# Tuning a minibinder against a Campylobacter flavin reductase

The starting design, a 93-residue minibinder, laid its fourth strand along a strand of the target, the Rrf2-linked NADH-flavin reductase from Campylobacter.

Target sequence: MAAHLVNLLEGTSTRLIVVGGAGTLFVDSKGTMLMDTPDFPAAYMGVVKATAESYFELKGSTNVLWTYVSPAGDYDANGARTGKYVLGGDDLILNSKNESYISYADLALAIIDELKNKKFIQKRFTAVCERA

Starting binder: QDFTLKVKRLEDGKNVAYLSSEDDGKPMFVLAYVKDDDGDPVIIVFEGFGGDSPPKLAGLILEELRDTTDKLDDDTDDEFLKLLLLFLEKLKQ

Binder residues 41 to 47 made backbone hydrogen bonds to the target's Arg15, Ile17 and Val19. The binder's first helix rested on target Tyr104, Ala108 and Ile112, and its second covered target His4, Leu5, Leu8 and Leu9.

All structures and outcomes here were computed, not measured. Each variant was compared with its parent, the best design so far, and its mutations were carried forward only if it was predicted to be better.

## 1. Positions 41 and 47

The binder received asparagine in place of Pro41, which touched target Thr14, and aspartate in place of Glu47, which met target Met1, Val18, Thr51 and Ser54. The pair was predicted to destabilize the complex. Asp47 kept its hydrogen bonds but lost target Val18, perhaps because it is one carbon shorter.

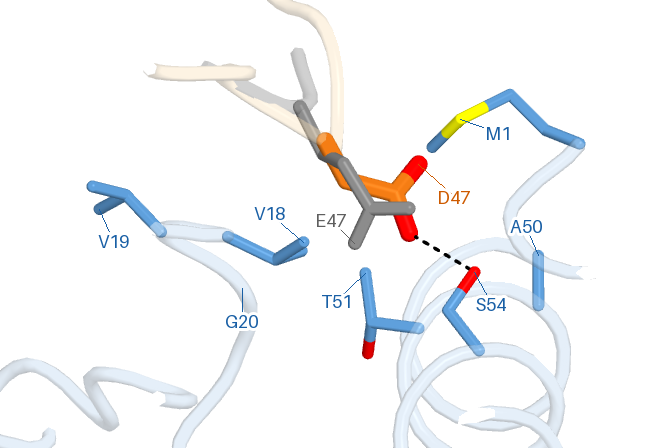
Aspartate (orange) in place of Glu47 (gray), with target residues including Val18, Thr51 and Ser54 in blue. These views use one predicted model apiece and draw its polar contacts as dashes; the description keeps to bonds found in a majority of the models.

## 2. Position 41

Asparagine in place of Pro41, beside target Thr14, was next tried alone. It was expected to leave affinity about intact. Asn41 preserved that contact and the backbone bond to target Arg15, pointing to Asp47 as the earlier liability.

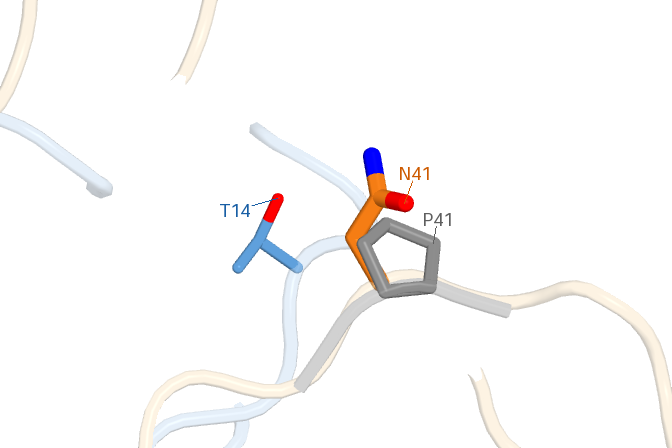
Asparagine in place of Pro41, beside target Thr14.

## 3. Positions 56 and 64

The first helix took threonine in place of Lys56, which hydrogen-bonded to target Ala77 and Asn78, and arginine in place of Glu64, the salt-bridge partner of target Arg81. Predicted binding showed no clear shift. Those polar links vanished and Arg64 faced a like charge, suggesting that they contributed little.

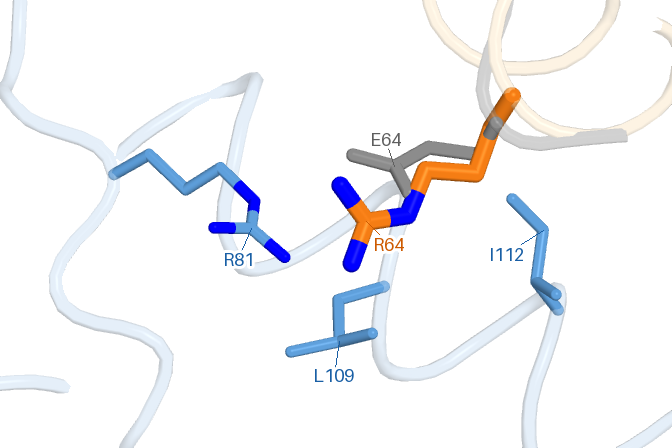
Arginine in place of Glu64, near target Arg81 and Ile112.

## 4. Positions 42 and 90

This variant put threonine in place of Val42, which lay against target Arg15, Ile17 and Leu115, and isoleucine in place of Lys90, which covered target His4 and Leu8. Modelled binding worsened. Thr42 brought a hydroxyl among the same, largely nonpolar neighbours, while Ile90 lost Leu8. Either could have been responsible.

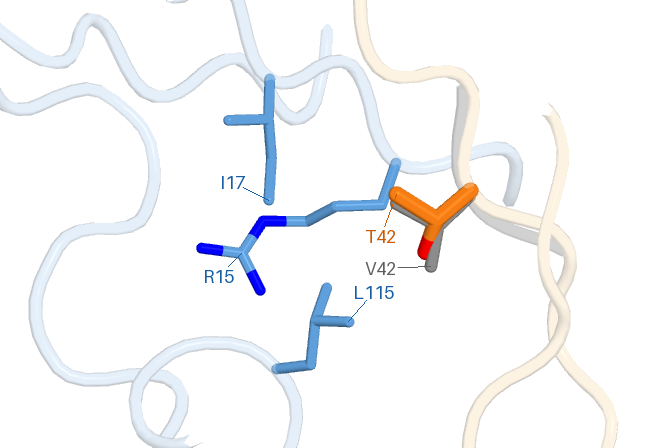
Threonine in place of Val42, among target Arg15, Ile17 and Leu115.

## 5. Positions 36 and 46

Tryptophan went in place of Asp36, which paired with target Lys118, and leucine in place of Phe46, which touched target Val19. The computed outcome was a less stable complex. Trp36 reached target Leu115 and Lys116, and Leu46 kept Val19. However, Lys118 lost its salt bridges to binder positions 36 and 38, a plausible cost alongside the smaller side chain at 46.

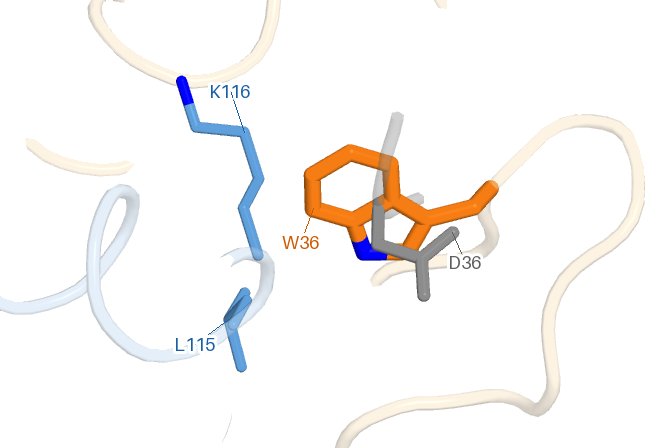
Tryptophan in place of Asp36, near target Leu115 and Lys116, with the old binder overlaid on the new pose.

## 6. Positions 37 and 43

The mutations were alanine in place of Asp37, a loop residue against target Lys116, and leucine in place of Ile43, which touched target Leu9, Thr14 and Leu16. They were expected to raise affinity, and both were kept. Ala37 made no lasting contact, while Leu43 retained Leu16 and its backbone bonds. The contacts did not explain the gain.

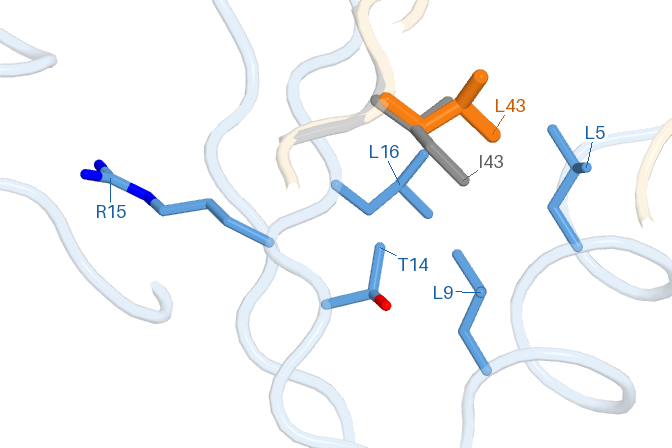
Leucine in place of Ile43, near target Leu9, Thr14 and Leu16.

## 7. Positions 45 and 57

Alanine in place of Val45, backbone-bonded to target Ile17 and Val19, came with methionine in place of Leu57, which rested on target Tyr104 and Ala108. Predicted binding moved upward, giving a new parent. Ala45 preserved the strand pairing, and Met57 additionally reached target Tyr75 and Leu107. Its long, flexible chain may have filled that pocket better, though neither mutation was tested alone.

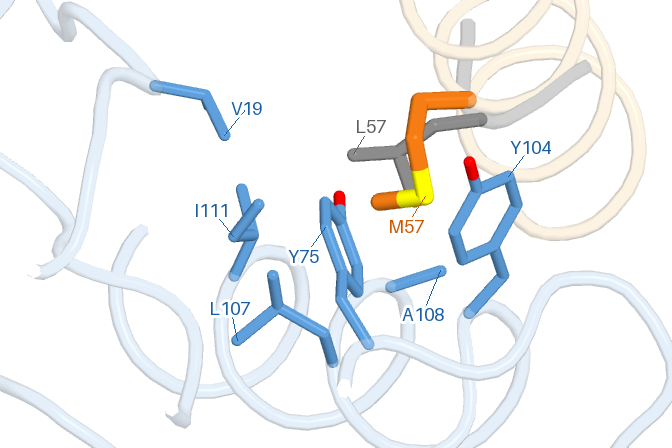
Methionine in place of Leu57, among target Tyr75, Tyr104, Leu107 and Ala108.

## 8. Positions 27 and 40

Glutamine went in place of Pro27, which had no regular partner, and glutamate in place of Asp40, then salt-bridged to target Lys118. Modelled binding improved, and both were carried forward. Gln27 met target Met1, while Glu40 gave up the bridge and grazed target Ser13. Removing proline, which lacks a backbone NH, may have suited the third strand.

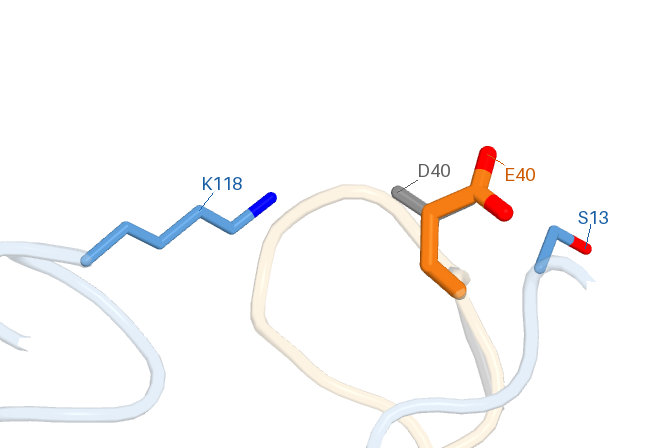
Glutamate in place of Asp40, with target Ser13 and Lys118.

## 9. Position 15

The second strand took tyrosine in place of Asn15, which made no persistent target contact. This was predicted to stabilize the complex, and the variant became the parent. Tyr15 made none either, so the contacts offered no explanation.

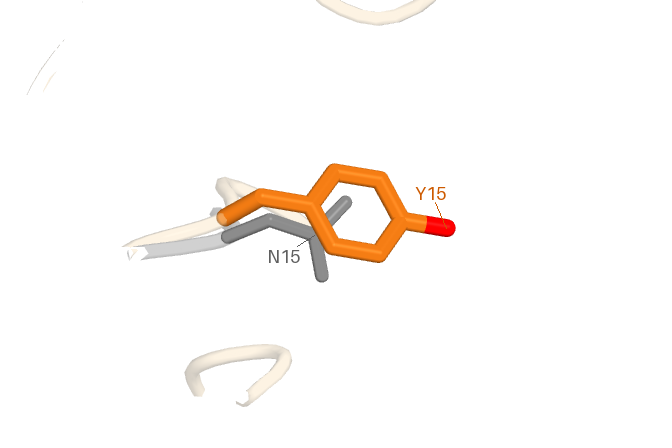
Tyrosine in place of Asn15, with no target residue nearby.

## 10. Positions 47 and 60

Aspartate in place of Glu47, which touched target Thr51 and Ser54, accompanied alanine in place of Leu60, which lay on target Tyr104. Affinity was expected to fall sharply. Asp47 lost Thr51, and Ala60 still met Tyr104 with a smaller surface. Shortening either could have loosened the fit.

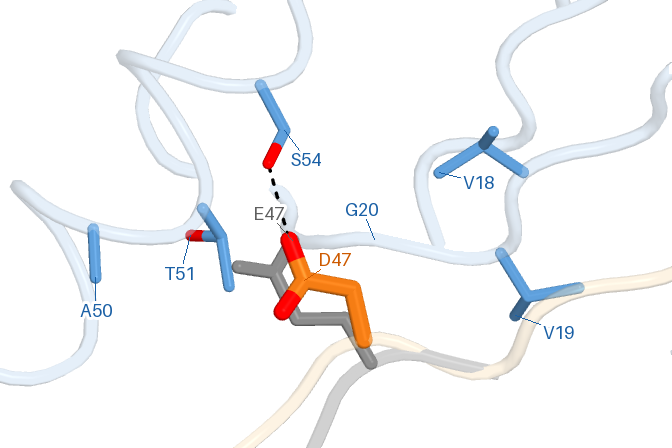
Aspartate in place of Glu47, near target Thr51 and Ser54.

## 11. Position 90

The second helix received glutamine in place of Lys90, which leaned on target Leu8. Predicted binding moved steeply downward. Gln90 only brushed target His4, Asn7 and Leu8. Since isoleucine had also lost Leu8, lysine's long hydrocarbon stem probably mattered.

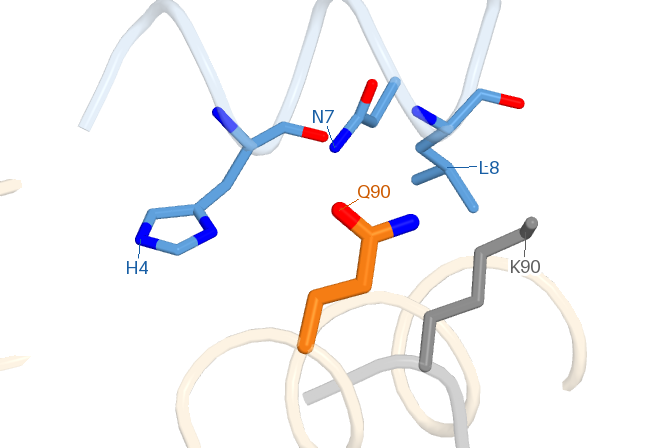
Glutamine in place of Lys90, near target His4, Asn7 and Leu8.

## 12. Positions 31 and 47

Arginine went in place of Leu31, which touched target Leu5, and aspartate in place of Glu47, beside target Thr51 and Ser54. Modelled binding worsened greatly. Asp47 kept its contacts this time, while Arg31 scarcely reached Leu5. A charge likely suited that nonpolar spot poorly, though aspartate may have contributed.

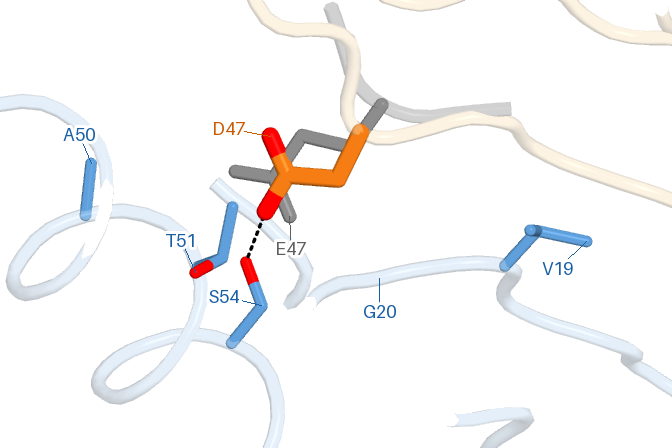
Aspartate in place of Glu47, near target Val19, Thr51 and Ser54.

## 13. Positions 47 and 67

Aspartate in place of Glu47, again beside target Thr51 and Ser54, was combined with arginine in place of Asp67, which lacked a stable contact. The complex was predicted to be strongly destabilized. Asp47 held its partners, but Arg67 pressed against target Arg81, so repulsion may have added to any cost of the shorter acid.

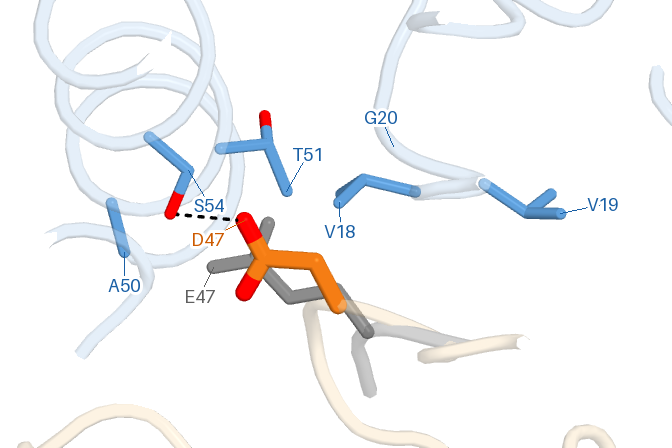
Aspartate in place of Glu47, near target Ala50, Thr51 and Ser54.

## 14. Positions 53 and 68

The first helix took glycine in place of Ser53, hydrogen-bonded to target Tyr104, and glutamate in place of Thr68, which had no lasting contact. Expected affinity stayed about level. Gly53 lost the bond and Glu68 found no partner. Renewed hydrogen bonds from binder Lys56 to target Ala77 and Asn78 may have compensated.

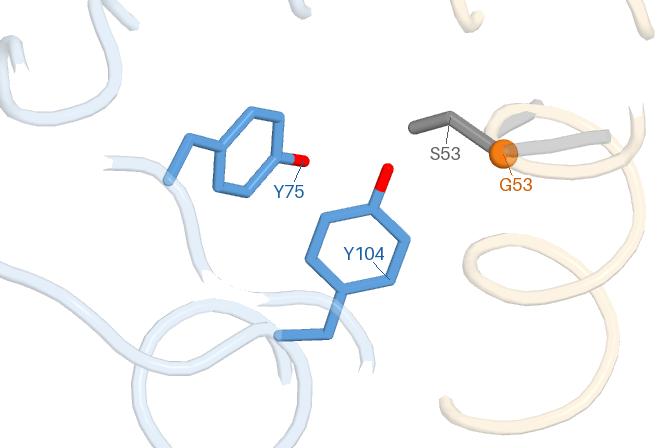
Glycine in place of Ser53, near target Tyr75 and Tyr104.

## 15. Positions 37 and 60

Leucine went in place of Ala37, by now touching target Lys116, and tyrosine in place of Leu60, on target Tyr104. The predicted direction for binding was downward. Leu37 kept its contact, and Tyr60 added target Ala105 and a hydrogen bond to target Ala77. Neighbouring binder residues Asp36 and Ile61 lost packing, so the extra bulk may have displaced them.

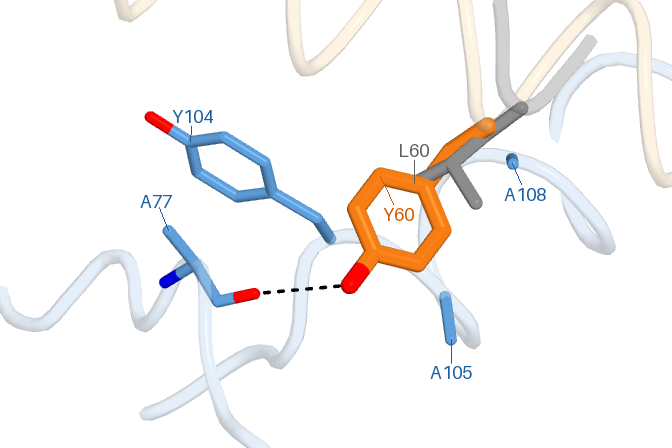
Tyrosine in place of Leu60, near target Ala77, Tyr104 and Ala105.

## 16. Position 73

A binder loop received proline in place of Asp73, which had no consistent target contact. Modelled binding became much worse. Pro73 had none either, yet binder contacts with target Met1 and His4 were lost. Proline's rigid backbone may have shifted the fold.

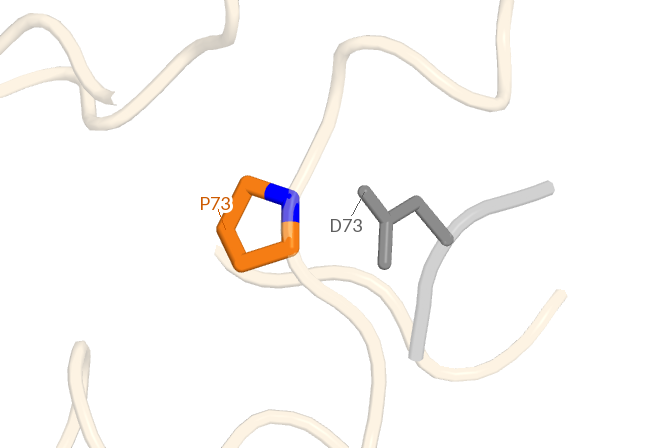
Proline in place of Asp73, with the old binder overlaid on the new pose and no target residue nearby.

## The resulting design and what the target wants

Variant 9 was the best overall, with a confidently modelled interface and far better predicted binding than the start. It carried Tyr15, Gln27, Ala37, Glu40, Leu43, Ala45 and Met57.

Final binder: QDFTLKVKRLEDGKYVAYLSSEDDGKQMFVLAYVKDADGEPVLIAFEGFGGDSPPKMAGLILEELRDTTDKLDDDTDDEFLKLLLLFLEKLKQ

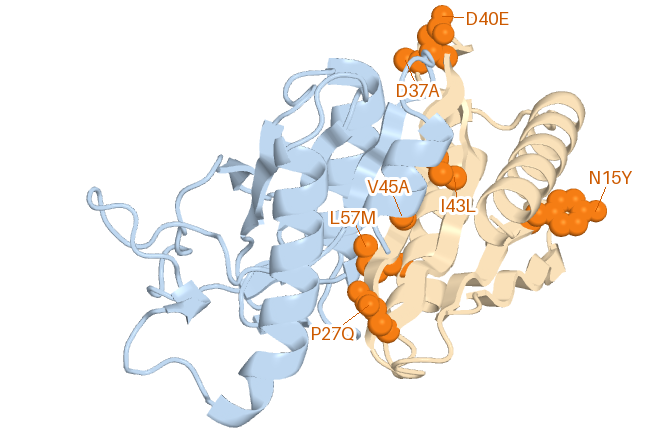
The final complex, with the target pale blue, the binder pale orange and the mutated side chains as orange spheres.

The predictions favored a binder strand paired with target residues 15 to 19, with nonpolar side chains at binder positions 42 to 46 and glutamate at 47. On one flank they favored binder Met57 and Leu60 against target Tyr104. On the other they favored binder Leu31 on target Leu5 and the long binder Lys90 on target Leu8. Acids at binder positions 36 and 38 suited target Lys118, whereas the first helix's polar contacts seemed more dispensable.

The predictions argued against aspartate at 47, which appeared only in poorer variants, and against glutamine at 90 or proline at 73. Less certainly, because they came in pairs, they disfavored threonine at 42, arginine at 31 or 67, and bulky aromatics at 36 or 60.